Q: The target is a polymerase beta nucleotidyltransferase domain-containing protein from a Candidatus Lokiarchaeota archaeon.

Target sequence: MENYDSVNSIRNYSRYWKEKIEKRKQNLQKRRKFLENLANKCSILLKKKYKIKKVYLIGSLVREYKIHETSDIDLVVIGLPDEDYFSALKELYQLLPNGVDIDLITEETASESMKIMIKKNGVLI

Starting nanobody, numbered sequentially along the chain: DVQLVESGGGLVQPGGSLRLSCAASGRTLSDYAVGWFRQAPGKEREFVVAIRGNFITQDAVSLEGRFTISRDNAKNTVYLQINSLRPEDTAVYYCASSSEYLGLGFREEDDYDYWGQGTLVTVSS

Backbone model:
């Protein structure tokens, strides 16, 4: 009797945790897909309006090396002039819902070792 | 039953080009990550490039811009264009497809559940 009750309690506890783990996995996948779609929209705007040829996604979405802390979306752009940086960043934030943070990195702000790492490990959009 | 069939391998001279194909049945490839791996004689199988949606993951050091992945949704086929072939590119090339969403990256064999039989590329020395 006691062993039966203990086994049944363990089975119910195990089922509960399996369901909780699966729900968390689904929520994480939904969040990642949501951020990926936003990153794609940002890339389209950058390529269309600022004539950027290459956009790399780095950071937590792609499990790449990080400088220190990462935003939700971390983009590296090739060919964005310094005078366009804040205009581009402002427009990207206008695409993003509240609570989504973005980091916009240019060739001019990247070290040579970072440029190599981005090309080696970044995901081209 | 998901099946992947690679084709397009063969014997080529250094500096030549090949287009490898990965045709799928039992699955719509555009919904999944599709990757190319290669295994040279006596070496471990290594990642080459992958695509999911608009996201392209590559090892820029090993590719040096010579490997281009593309997808034809009407034919349910993924292609690997290999240019400027070198003797060290001699390998069996494998196509693989993921079974579930794993985020971005897709650089590891464990990210892929379905594998083709491979197609041999031989570059004369």
């Amino acid at each position: 009797m006691e062993n039966y009750d203990s086994v049944n309690s363990i089975r119910n506890y195990s089922r509960y945790w399996k369901e909780k783990i699966e729900k968390r996995k689904q929520n994480l996948q939904k969040r990642r897909k949501f951020l990926e779609n936003l990153a794609n929209k940002c890339s389209i705007l950058l390529k269309k309006k600022y004539k950027i040829k290459k956009v790399y996604l780095i950071g937590s979405l792609v499990r790449e090396y990080k400088i220190h802390e990462t935003s939700d979306i971390d983009l590296v752009v090739i060919g964005l002039p310094d005078e366009d940086y804040f205009s581009a960043l402002k427009e990207l934030y206008q695409l993003l819902p509240n609570g989504v943070d973005i980091d916009l990195i240019t060739e001019e702000t990247a070290s040579e070792s970072m440029k190599i790492m981005i090309k080696k490990n970044g995901v081209l959009i | 039953d998901v099946q992947l069939v690679e084709s397009g391998g063969g014997l080529v001279q250094p500096g030549g080009s090949l287009r490898l194909s990965c045709a799928a049945s039992g699955r719509t490839l555009s919904d999944y990550a599709v990757g190319w791996f290669r295994q040279a004689p006596g070496k471990e199988r290594e990642f080459v490039v992958a695509i999911r949606g608009n996201f392209i993951t590559q090892d820029a050091v090993s590719l040096e811009g010579r490997f281009t992945i593309s997808r034809d949704n009407a034919k349910n086929t993924v292609y690997l264009q290999i240019n400027s072939l070198r003797p060290e590119d001699t390998a069996v090339y494998y196509c693989a497809s993921s079974s579930e969403y794993l985020g971005l990256g897709f650089r590891e064999e464990d990210d892929y559940d379905y594998w083709g039989q491979g197609t041999l590329v031989t570059v004369s020395s």

A: Every structure and outcome here is a computed prediction, with no laboratory measurement behind it.

Q: The binder's G103, in CDR3, just brushes the target's helical residues R32 and E36. Suppose I claim that the G103S variant binds better than the starting design. Do you agree?

A: I disagree; it is predicted to bind far worse, and it has no reliable placement on the target. Glycine may allow a turn or a close approach that even serine's small side chain obstructs.

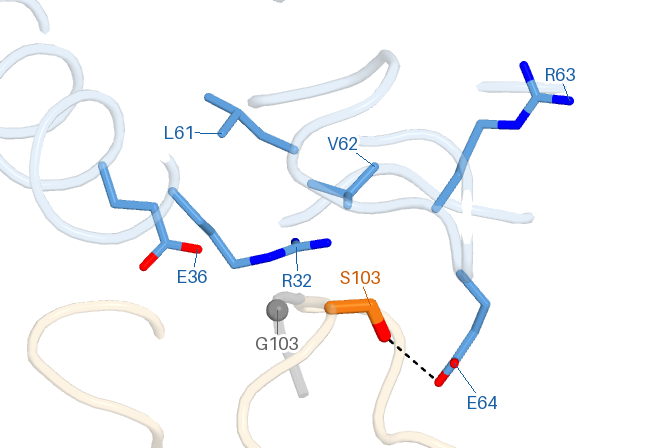
G103S near target R32, E36 and V62, with the old side chain gray, the new one orange and target residues blue. Each close-up shows one of several predicted models, with close polar atoms joined by dashes; some don't hold up in repeat predictions, and the text doesn't count them.

Q: R107, also in CDR3, lightly touches the target's K120, N121 and G122. Does the nanobody bind better with R107L?

A: No, predicted binding is much worse, and where it would sit becomes uncertain. Leucine cannot offer hydrogen bonds from its side chain to this polar helix end, which may matter, though such faint contacts hardly explain the size of the loss.

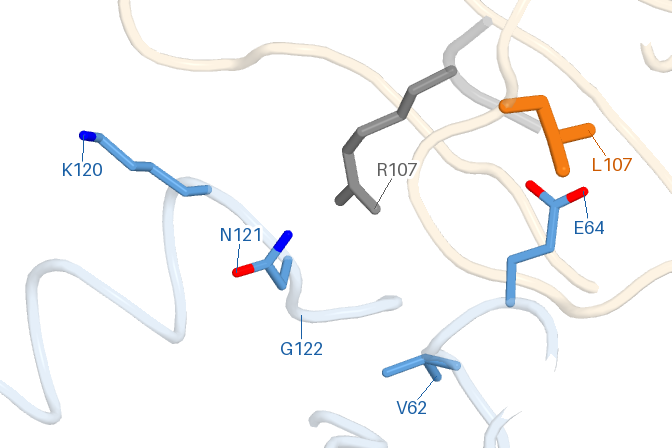
R107L with target K120, N121 and G122.

Q: In CDR2, I56 lies against the target's L124, and their backbones share a hydrogen bond. Tell me whether I56L improves affinity.

A: No, computed affinity drops sharply, with no dependable binding arrangement. Isoleucine branches close to the backbone and favors an extended chain, so it may support that backbone pairing better than leucine does.

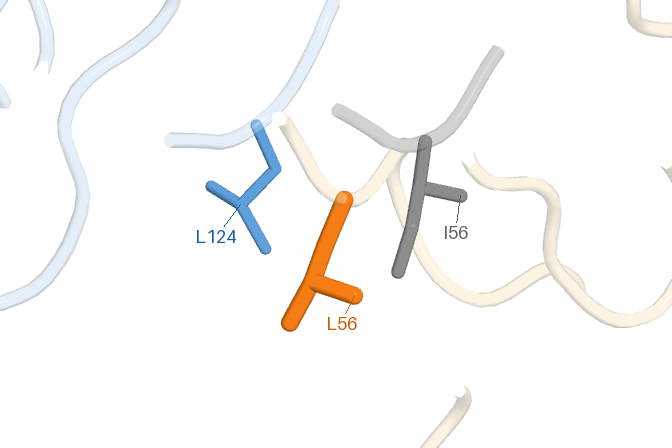
I56L beside target L124.

Q: The binder's F55 rests on the target's E36, L57, V123 and I125. Would F55M hurt its grip?

A: Yes, it is expected to weaken binding greatly, and no trustworthy complex emerges. Methionine is hydrophobic too, but it probably cannot cover this largely nonpolar patch as a flat, rigid ring does.

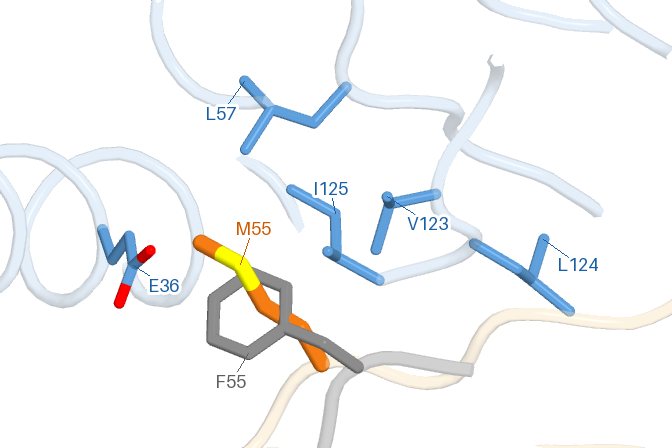
F55M among target E36, L57, V123 and I125.

Q: T57 in CDR2 only grazes V123 in a target loop. Is binding better after T57F, or not?

A: Not better; the prediction is far worse, and the nanobody's position is left in doubt. There may be too little room beside the target loop for a bulky ring.

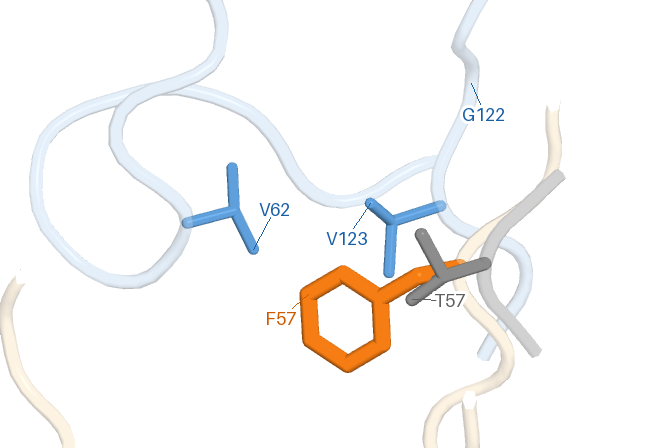
T57F with target V62, G122 and V123.

Q: L104 in CDR3 leans on the target's E36. Would L104Y make the nanobody bind any differently?

A: Yes, much more weakly in the prediction, which finds no convincing fit. The space along this target helix may suit leucine's shape and be unable to take a longer, stiffer side chain with a polar tip.

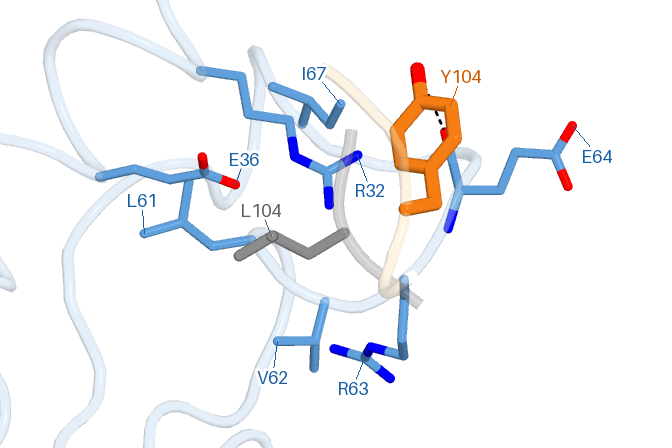
L104Y with target R32, E36, L61 and V62.

Q: D59 in CDR2 makes glancing contact with the target's K120. My claim is that the D59N variant beats the starting design. Agree or disagree?

A: Disagree; modelled binding is far worse, and its orientation is unresolved. Asparagine keeps roughly the same shape but removes the negative charge, suggesting that attraction to the target's lysine matters even without a clear salt bridge.

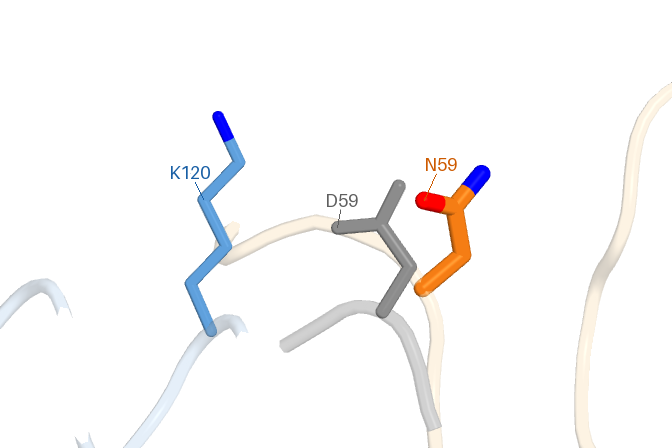
D59N beside target K120, with the variant laid onto the earlier design's pose.

Q: Y101 in CDR3 lies against the target's K33 and hydrogen-bonds to E36, with a backbone hydrogen bond to Q29 as well. Does the nanobody bind better with Y101W?

A: No, it is predicted to be much worse, with no credible docking. Tryptophan stays aromatic but lacks the hydroxyl that probably reaches the target's E36, and its larger ring may fit the helix poorly.

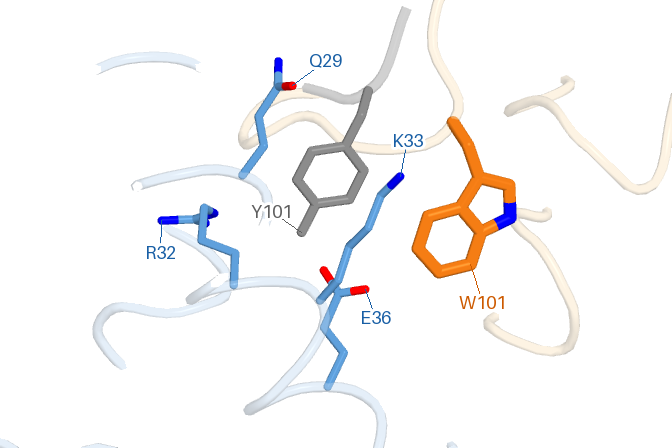
Y101W with target Q29, R32, K33 and E36, the variant laid onto the earlier design's pose.

Q: Back at the binder's T57, with its light touch on the target's V123, can you say whether T57S improves affinity?

A: Yes, predicted affinity improves, and this becomes the best design so far. Serine still only grazes V123, so the contacts do not explain the gain. Together with the phenylalanine result, it suggests that this position prefers less bulk.

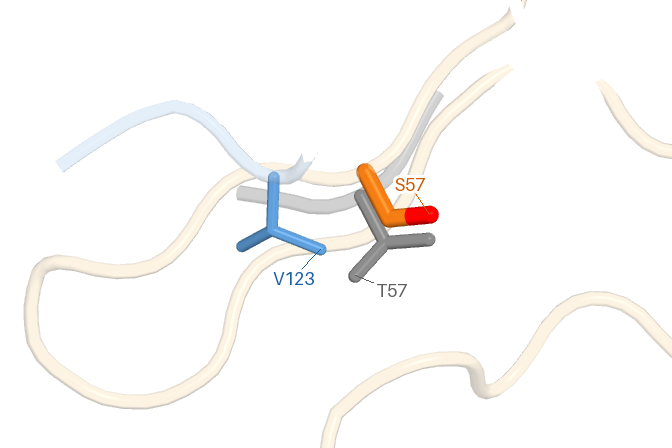
T57S beside target V123.

Q: With T57S carried forward, consider R52 in CDR2, which forms a salt bridge with the target's E36. Would R52S hurt the grip?

A: Yes, the computed grip is far weaker, and no binding position can be trusted. Serine is short and uncharged, so losing the salt bridge is the likely cause.

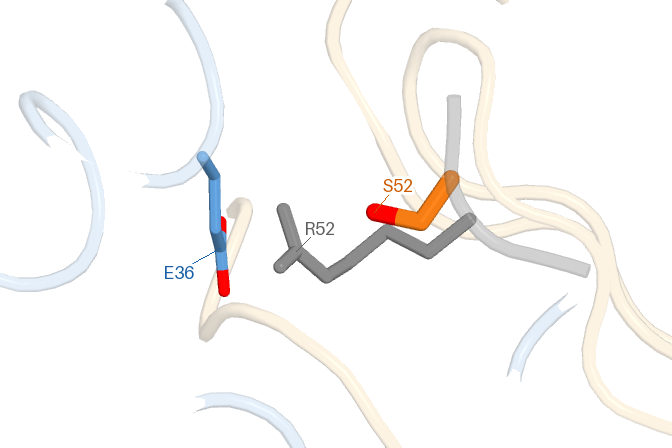
R52S with target E36.

Q: G105 in CDR3 makes slight contact with the target's V62. Is binding better after G105P, or not?

A: Better, according to the prediction, so G105P joins T57S in the best design so far. Proline settles against V62, although the binder's Y101 loses a contact with the target's R32. The proline ring probably helps by giving the valine a nonpolar partner, and it may also stiffen the loop.

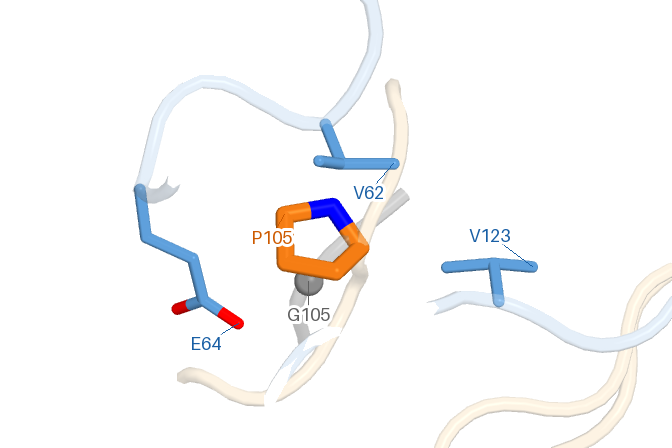
G105P with target V62, E64 and V123.

Q: E100 in CDR3 has no lasting contact with the target. Would E100K bind any differently from the best design so far?

A: No, essentially no differently in the prediction, and the replacement is not kept. Lysine makes no lasting contact either, which is probably why reversing the charge matters so little.

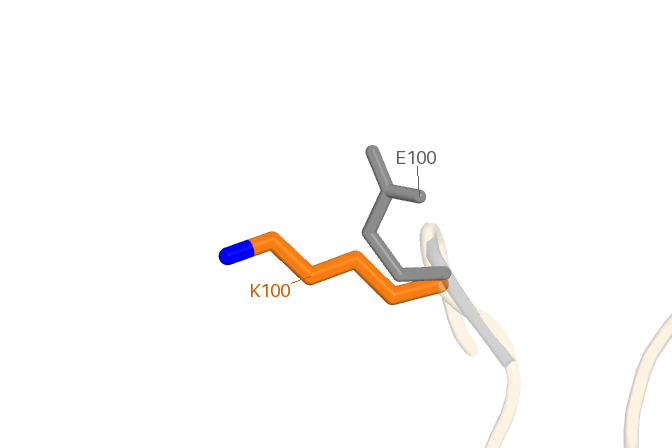
E100K, with no target residue close enough to be drawn.

Q: The binder's L104 now rests on both E36 and V62 of the target. I claim that the L104V variant binds better than the best design so far. Do you agree?

A: I disagree; it is predicted to bind far worse. Valine touches the target's E36, L61 and V123, and there are backbone hydrogen bonds to R32 and E36, but the V62 contact is gone. These new contacts do not account for the drop. Since tyrosine also fares badly, leucine's particular reach and shape seem to matter.

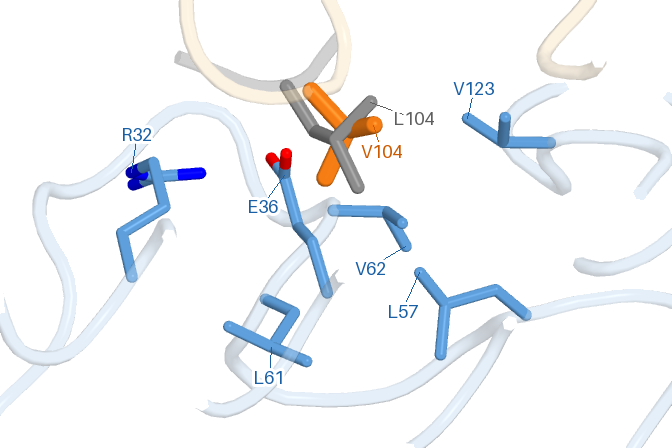
L104V with target R32, E36, L61, V62 and V123.

Q: E108 in CDR3 makes no consistent contact with the target. Does the nanobody bind better with E108S?

A: No, modelled binding is about the same, so E108 stays. Serine also remains clear of the target, and the charge here appears to contribute little.

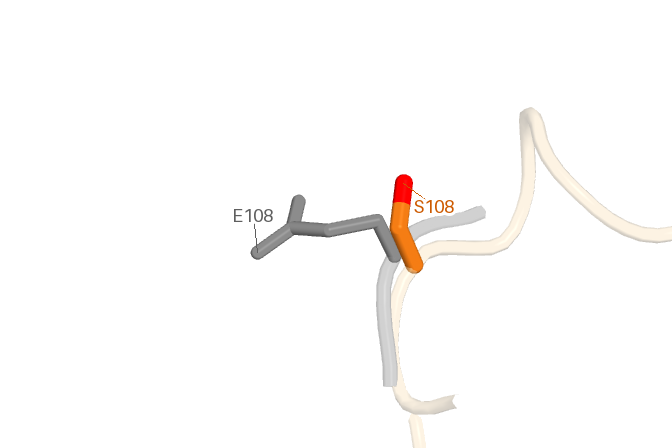
E108S, with no target residue near enough to be shown.

Q: In the best design so far, the binder's D59 sits against the target's K120. Tell me whether D59R improves affinity.

A: No, expected affinity falls steeply. Arginine finds no stable contact, and the nanobody shifts. In its framework, A60 loses a backbone hydrogen bond with the target's K119, and V61 comes away from the target's K119 and K120. The binder's R107 gains a hydrogen bond to the backbone of target G122, which does not compensate. As with asparagine, the negative charge is gone, and arginine may also be repelled by the lysines.

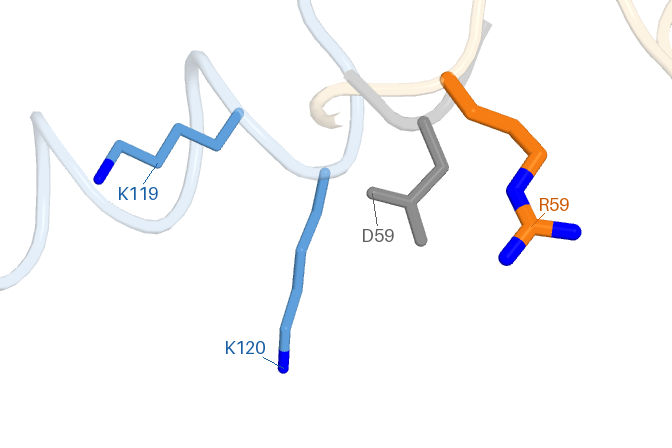
D59R with target K119 and K120.

Q: The binder's F55 now lies on the target's E36, V123 and I125. Would F55I hurt the grip?

A: Yes, predicted binding weakens greatly, and the variant cannot be placed with any assurance. Like methionine, isoleucine is hydrophobic but has no ring, which suggests that this patch needs phenylalanine's broad, flat face.

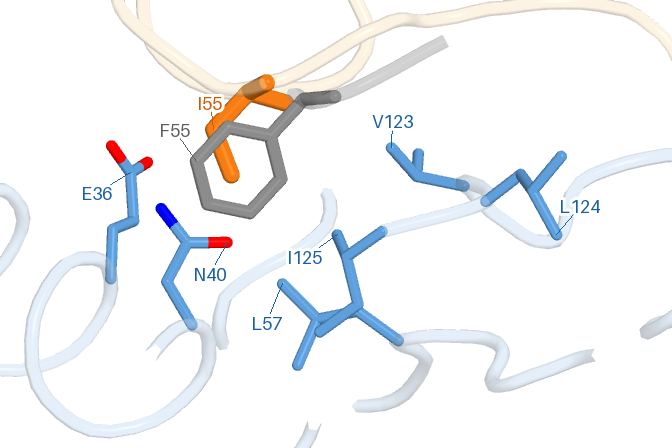
F55I with target E36, L57, V123 and I125.

Q: Which design is best overall?

A: The one carrying T57S and G105P. It is predicted to bind far better than the starting design, with a confidently modelled interface.

Final sequence: DVQLVESGGGLVQPGGSLRLSCAASGRTLSDYAVGWFRQAPGKEREFVVAIRGNFISQDAVSLEGRFTISRDNAKNTVYLQINSLRPEDTAVYYCASSSEYLGLPFREEDDYDYWGQGTLVTVSS

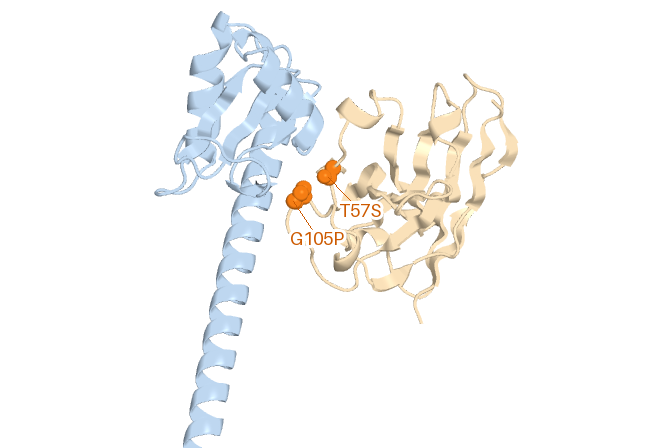
The whole final complex, with the target pale blue, the binder pale orange and the side chains that differ from the start as orange spheres.

Q: What does this target want from a binder?

A: The predictions favor a binder that surrounds the target's E36, with a positive charge from R52, a hydrogen bond from Y101, and close packing from F55 and L104. The binder's F55 also lays its aromatic ring on the target's V123 and I125, while I56 pairs its backbone with the target's L124. The binder's L104 and P105 give the target's V62 nonpolar partners.

At the target's K119 and K120, the predictions favor the binder's acidic D59, along with R107, which hydrogen-bonds to the K120 backbone. The binder's A60 and V61 rest against this lysine pair, and its N54 hydrogen-bonds to the target's N40, though none of these three is tested by replacement.

Small residues are favored at binder positions 57 and 103, serine and glycine respectively, while positions 100 and 108 tolerate the replacements tried. The predictions argue against adding bulk at 57, removing the charge at 52, 59 or 107, and assuming that a similar side chain will serve at 55, 56, 101 or 104.